User: A lone tryptophan sits on a strand at the binding site of this target, the polyhydroxyalkanoic acid system protein from a Planctomycetota bacterium.

The target sequence is MPRFSVEVPHSLTQEEAVGRVQGLLQRVKDKYQDQVSELEEAWTDNVLAFKFKTYGFKIGGKLTAAANNVKIDGELPIAAMMFKGRIEQTIRDELAKRLA

The starting minibinder is NNPGGVSLLAQAILLDVLIKIPVSIQKAMPITLKYEKKVKERGGKITEEEKREMKKEMLKEFDENIEELNKEMDD

Predicted complex (target, then binder):
């Protein structure tokens, strides 16, 4: 099973992050509500276990939100294997941009 | 057990990014049908050159769709 792993540093304070997150999660969920199914999310300490289905892809993994970085480890369906490098790059670039 | 602001921000970004990726893969998939039809009509098997060109086209379509979706988001 193909896996991906991305780690991105950040230096946001709690206050900076709160300011950026205001309503974002709900807006993202509302925007993609019809495109995502079987969404499961569970936080244990600073680790989010997630899984969902979208556009026929089943995606799952974990996000670790540490004080100075964010790490994502997940599994991809086999059909996505040729895109693995682009997927990791996309995730890294978007996280780096929005956590800067 | 509720995470702080960084955790919530990362969760929101992650969800947004992980949905864009399958959308962009789906946008590239018709390219495989284009090559499949071309090879079937020609006969024989897909060549290594055709595989490379198909992959290049698919990655280009993926990249363009990600960029398009990013434009639709708030800056």
């Amino acid at each position: 099973m193909p896996r991906f792993s991305v780690e991105v540093p950040h230096s946001l304070t709690q206050e900076e992050a709160v300011g950026r997150v205001q309503g974002l999660l709900q807006r993202v969920k509302d925007k993609y509500q019809d495109q995502v199914s079987e969404l499961e999310e569970a936080w244990t300490d600073n680790v989010l276990a997630f899984k969902f289905k979208t556009y026929g892809f089943k995606i799952g993994g974990k996000l670790t939100a540490a004080a100075n970085n964010v790490k994502i480890d997940g599994e991809l369906p086999i059909a996505a294997m040729m895109f693995k490098g682009r997927i990791e790059q996309t995730i890294r670039d978007e996280l780096a941009k929005r956590l800067a | 057990n509720n995470p702080g602001g960084v955790s919530l921000l990362a969760q929101a970004i992650l969800l947004d990014v992980l949905i864009k990726i399958p959308v962009s893969i789906q946008k590239a998939m018709p390219i495989t049908l284009k090559y499949e039809k071309k090879v079937k009509e020609r006969g024989g098997k897909i060549t290594e050159e055709e595989k490379r060109e198909m992959k290049k086209e698919m990655l280009k379509e993926f990249d363009e769709n990600i960029e398009e979706l990013n434009k639709e988001m708030d800056d």

How do they fit together?

Advisor: The binder's first helix lies between the target's strands and helices, running from that tryptophan, W43, past F50 and F52 toward F57. Its second helix covers target M82, F83 and R86. All structures and binding effects here are computed, so however reasonable they look, none is a measurement. Each step makes swaps in the parent, the best binder so far, and is compared with it.

User: What does V17H/A28I do?

Advisor: It ranks far worse. Binder V17 packs against target I91 and E94; histidine keeps both and adds T90, while isoleucine at 28 touches target F83 as alanine does. A polar ring may suit I91 poorly, or isoleucine may crowd F83, but the paired swaps cannot be separated.

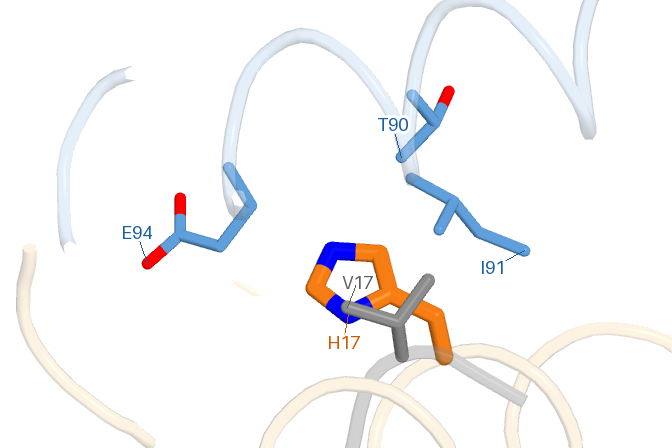
V17H beside target T90, I91 and E94, with the old side chain gray, the new one orange and target residues blue. Only one of the repeated predictions is pictured each time, with dashes for its possible hydrogen bonds; the discussion ignores those that don't recur across predictions.

User: And Q11K/I25Y?

Advisor: Predicted affinity falls. Binder Q11 hydrogen-bonds to target E41 and W43. Lysine makes a salt bridge with E41 but loses the W43 hydrogen bond and the packing on L25. Tyrosine at 25 stays against target F57 and F83, trading A80 for A79 and a bond to its backbone. The new polar contacts apparently fail to repay what is lost.

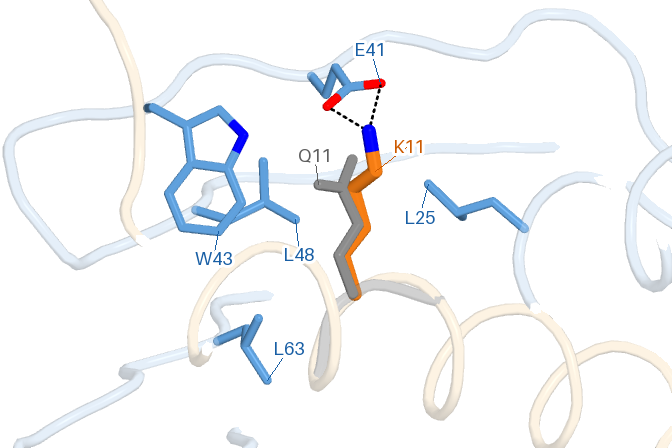
Q11K among target L25, E41, W43 and L48.

User: What about V17L/K55Y?

Advisor: The ranking holds about level. Leucine keeps the valine's contacts with target I91 and E94, and tyrosine rests on target M82 as the lysine does. With the same partners on both sides, there seems little to gain.

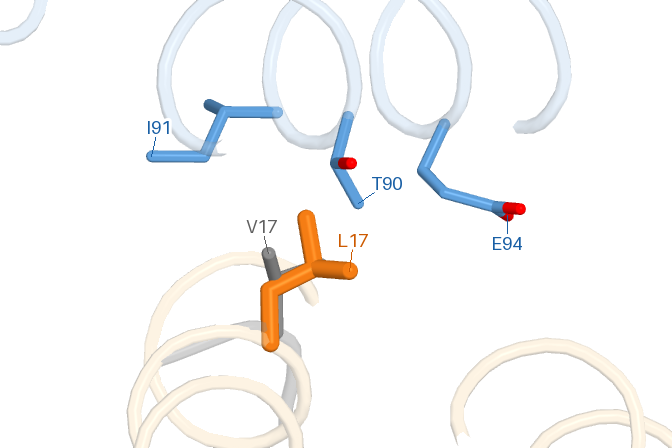
V17L next to target T90, I91 and E94.

User: How does L14S/Q26A fare?

Advisor: Predicted affinity hardly moves. Binder L14 packs against target F50, L63 and I72, whereas serine only grazes that patch. Alanine at 26 gives up a hydrogen bond to the backbone of target Y55 but rests against that residue. The contacts don't explain why these losses cost so little.

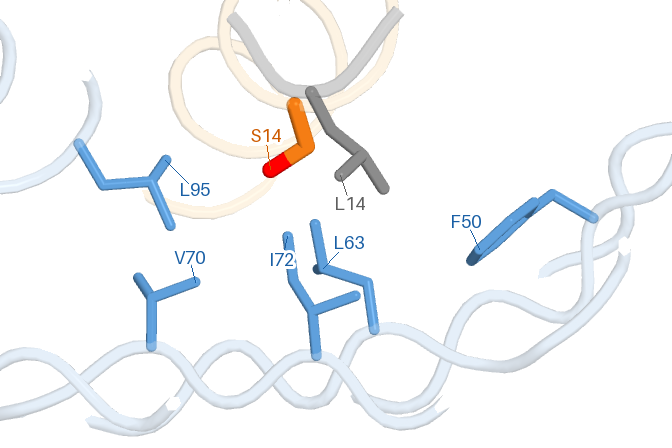
L14S facing target F50, L63 and I72.

User: What happens with P3W/D63Y?

Advisor: This pair is predicted to destabilize the complex. Binder P3 lies on target W43, while tryptophan settles on A66 and A67 instead. Binder D63 forms a salt bridge with target R86, which the uncharged tyrosine scarcely reaches. Either loss could be responsible.

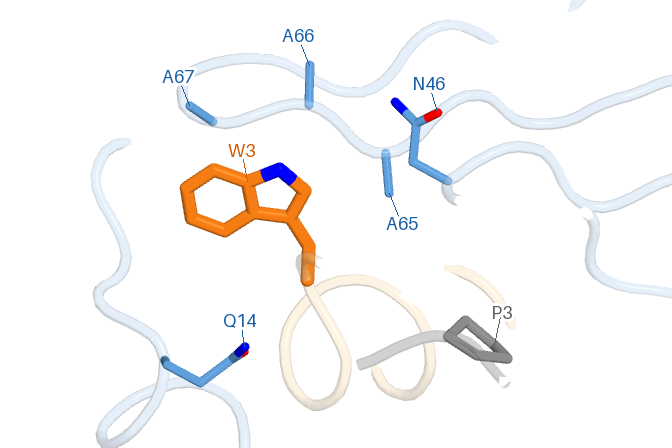
P3W near target A65, A66 and A67, with the old binder laid onto the new pose.

User: And L18S/I25W?

Advisor: It ranks about the same. Serine at 18 keeps target F52 but loses F50. Tryptophan at 25 remains against target F57 and F83 and exchanges A80 for A79. The larger ring might offset the lost packing, or both positions may simply be tolerant.

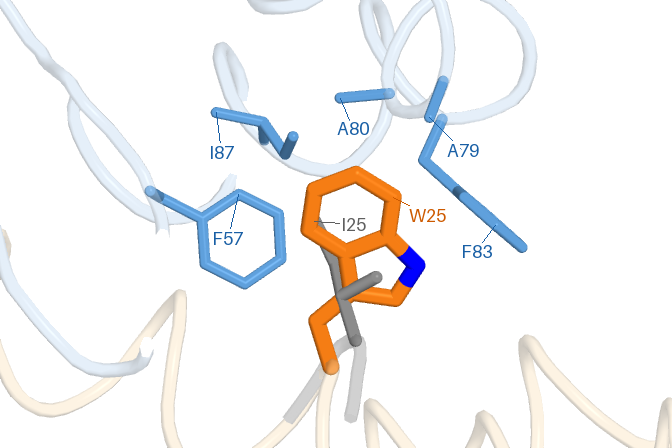
I25W among target F57, A79, A80 and F83.

User: What comes of I13K/F62M?

Advisor: It ranks far worse, and the prediction cannot place the binder reliably. In the parent, I13 packs against target L95, R98 and L99, and F62 against target F83 and R86. Lysine would bring a positive charge beside leucines and an arginine, and methionine removes a flat ring. Both are plausible causes, with no dependable structure to check.

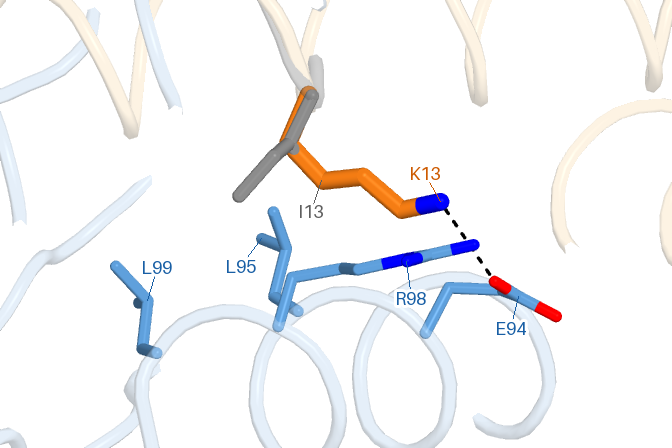
I13K beside target L95, R98 and L99.

User: What does A28G do alone?

Advisor: It is expected neither to help nor to hurt. The alanine's methyl group touches target F83, and glycine makes no lasting contact, so that touch appears dispensable.

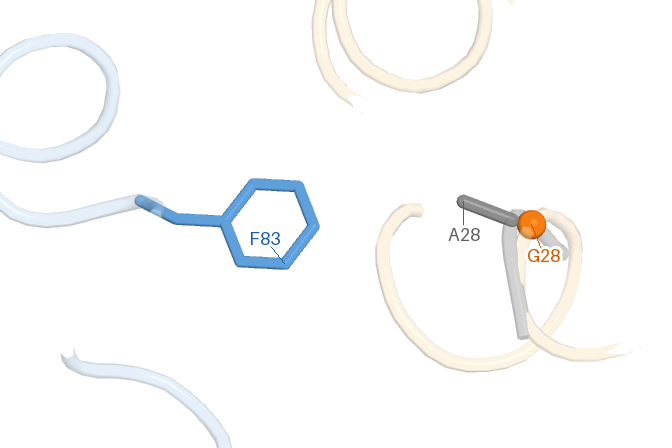
A28G next to target F83.

User: And A28L/F62Q?

Advisor: Predicted affinity falls sharply, and no trustworthy binding arrangement emerges. Binder A28 and F62 both meet target F83 in the parent. Leucine could crowd it, while glutamine replaces an aromatic partner with a polar amide. Either could unsettle this patch.

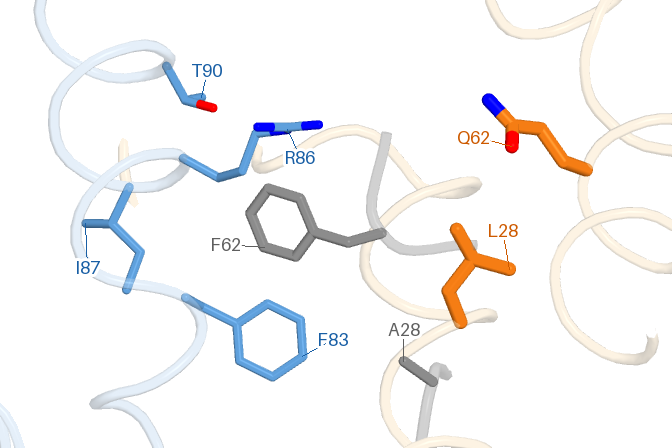
F62Q and A28L around target F83 and R86, with the variant laid onto the earlier design's pose.

User: What about L15Y?

Advisor: The modelled interaction gets stronger. Leucine touches target V28, K29 and F52. Tyrosine keeps F52, leaves the other two, packs against L25, L39, L48 and F50, and hydrogen-bonds to E41. The ring seems to fill a hydrophobic pocket while its hydroxyl finds a polar partner. This lone swap earns the credit and joins the parent.

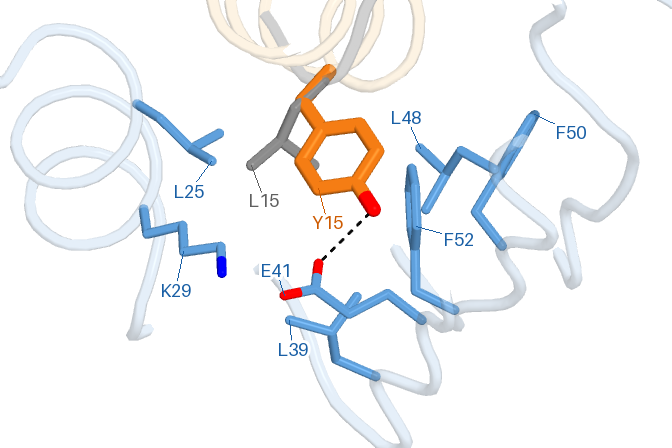
L15Y among target L25, L39, E41, L48, F50 and F52.

User: How does S7D/I19M compare with that parent?

Advisor: There is no clear change in rank. Aspartate at 7 stays on target W43 and adds A65. Methionine at 19 meets the same target Y32, V36 and F52 as isoleucine, suggesting that either hydrophobic chain serves. Neither swap is kept.

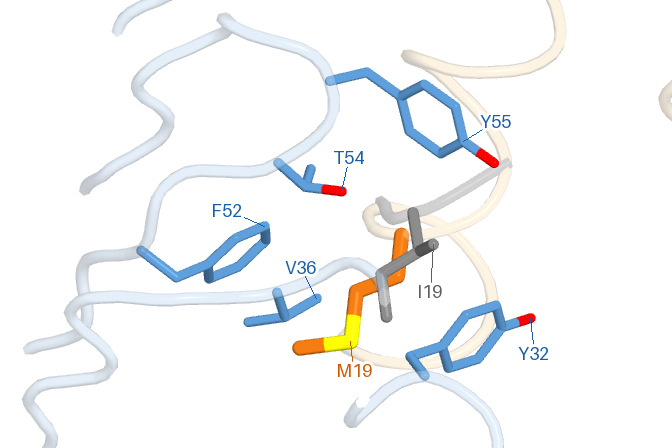
I19M against target Y32, V36 and F52.

User: And P22A/L59F?

Advisor: Predicted affinity rises, and both swaps carry forward. Binder P22 packs on target T54, F57 and I59, which alanine only brushes. Phenylalanine at 59 keeps the leucine's contacts with target F83 and R86 and adds M82. Binder V17 and I21 also reach target T90, and binder I19 reaches T54. Removing a proline may relax the first helix, and the ring may cover more surface, but their shares are unknown.

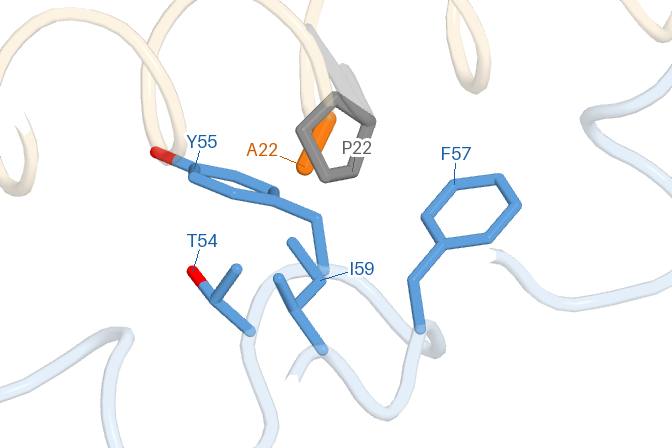
P22A beside target T54, Y55, F57 and I59.

User: What does F62Y do?

Advisor: The modelled interaction is about as strong as before. Tyrosine preserves the packing on target F83 and R86 and adds a hydrogen bond to T90. That bond brings no evident gain, perhaps because it replaces one to water, so F62 stays.

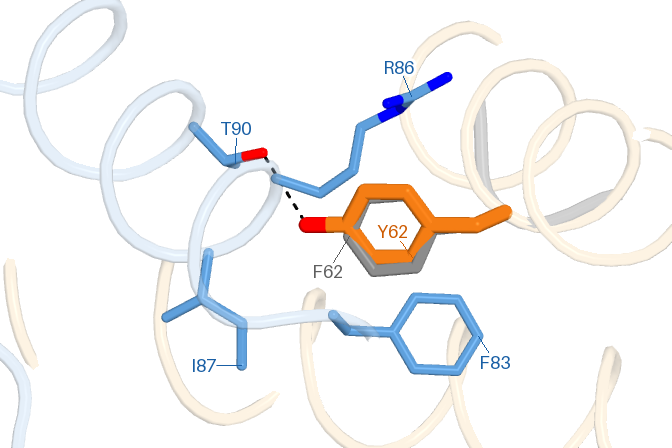
F62Y near target F83, R86 and T90.

User: And V6K/F62I?

Advisor: These swaps are expected to hurt badly. Binder V6 packs on target H10 and A17; lysine leaves H10, touches T13 and hydrogen-bonds to the backbone of L12 and A67. Isoleucine at 62 keeps target F83 but loses R86, and binder D63 and I66 lose packing on target R86 and T90. Every variant so far without a ring at 62 ranks far worse, which suggests the ring matters, though each carries a second swap.

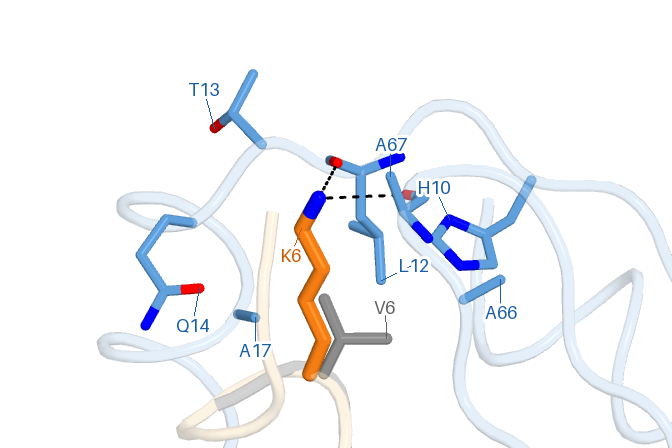
V6K among target H10, L12, T13, A17 and A67.

User: What about G4S/Q26H?

Advisor: It ranks level with the parent. Binder G4 only skims target Q14, and serine has no persistent partner. Histidine at 26 still lies against target Y55 but loses the bond to its backbone, which again looks expendable.

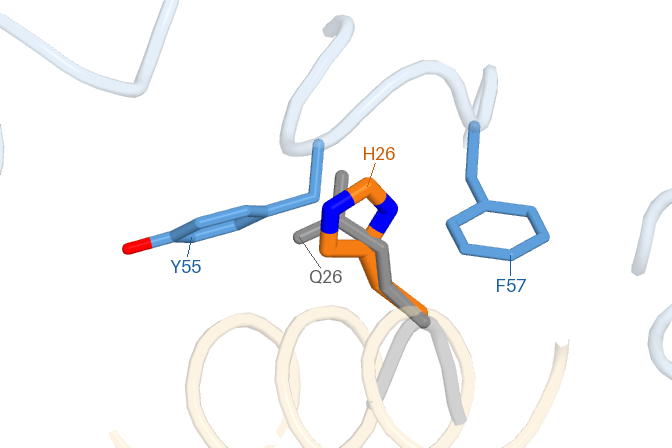
Q26H beside target Y55 and F57.

User: How does S7A fare?

Advisor: Predicted affinity is essentially unchanged. Alanine rests on target W43 just as serine does, so the hydroxyl seems to add little.

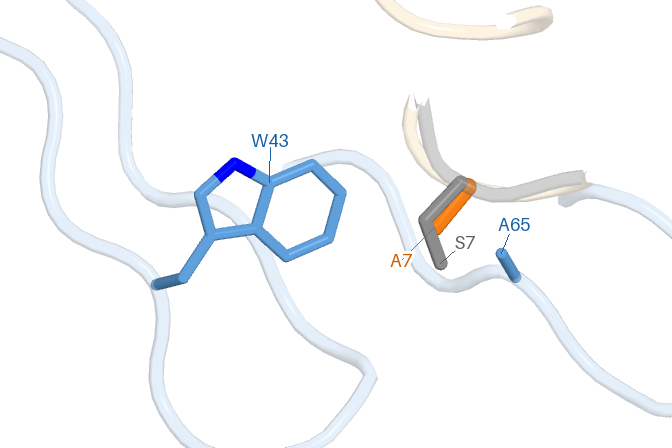
S7A near target W43 and A65.

User: And L14D?

Advisor: The ranking barely shifts. Aspartate sits against the same target F50, L63 and I72 as leucine. Putting a charge among hydrophobic residues is usually costly, and the contacts don't account for this tolerance. The parent keeps L14.

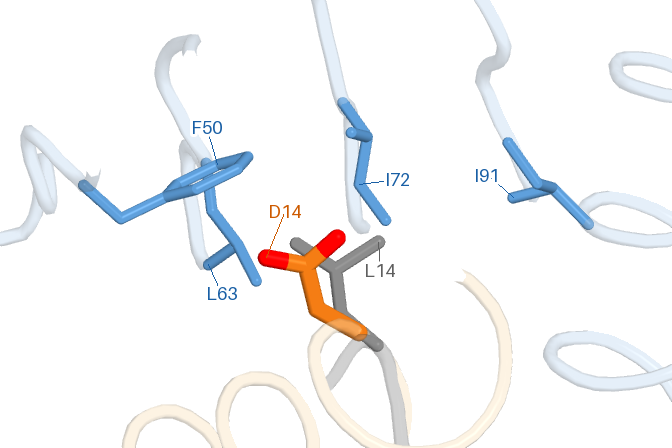
L14D facing target F50, L63 and I72.

User: What does N1E do?

Advisor: It has no appreciable effect on predicted affinity. Binder N1 makes only glancing contact with target D45, and glutamate finds no steady partner, as might be expected at a chain's loose end.

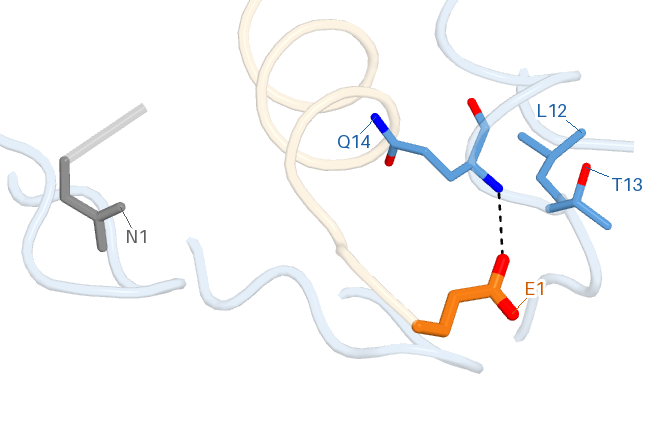
N1E near target L12, T13 and Q14, with the old binder laid onto the new pose.

User: Which design comes out best?

Advisor: The one carrying L15Y/P22A/L59F. It ranks far better than the start, and its interface is predicted with confidence.

Its sequence is NNPGGVSLLAQAILYDVLIKIAVSIQKAMPITLKYEKKVKERGGKITEEEKREMKKEMFKEFDENIEELNKEMDD

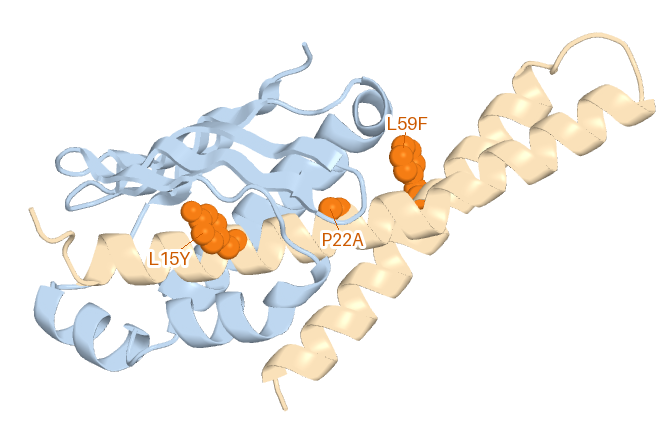
The whole final complex, with the target pale blue, the binder pale orange and side chains that differ from the start as orange spheres.

User: What does this target want from a binder?

Advisor: The predictions favor a long helix with a mostly hydrophobic face. The clearest preference is tyrosine at binder 15, packing against target L25, L39, L48, F50 and F52 and hydrogen-bonding to E41. Around it, the best design keeps Q11 bonded to target E41 and W43, I13 against target L95 and L99, and aliphatic chains at 17, 19 and 21.

Alanine at binder 22 and phenylalanine at 59 are favored as a pair. On the second helix, the predictions point to phenylalanine or tyrosine at 62, against target F83 and R86, with D63 supplying a salt bridge to R86. Binder positions 1, 7, 14 and 26 tolerate the swaps tried, without predicted gain.

The cautions all come from paired swaps, so they are tentative. The predictions disfavor losing the ring at binder 62 or the acid at 63, bulk at 3 or 28, histidine at 17, and lysine at 6, 11 or 13.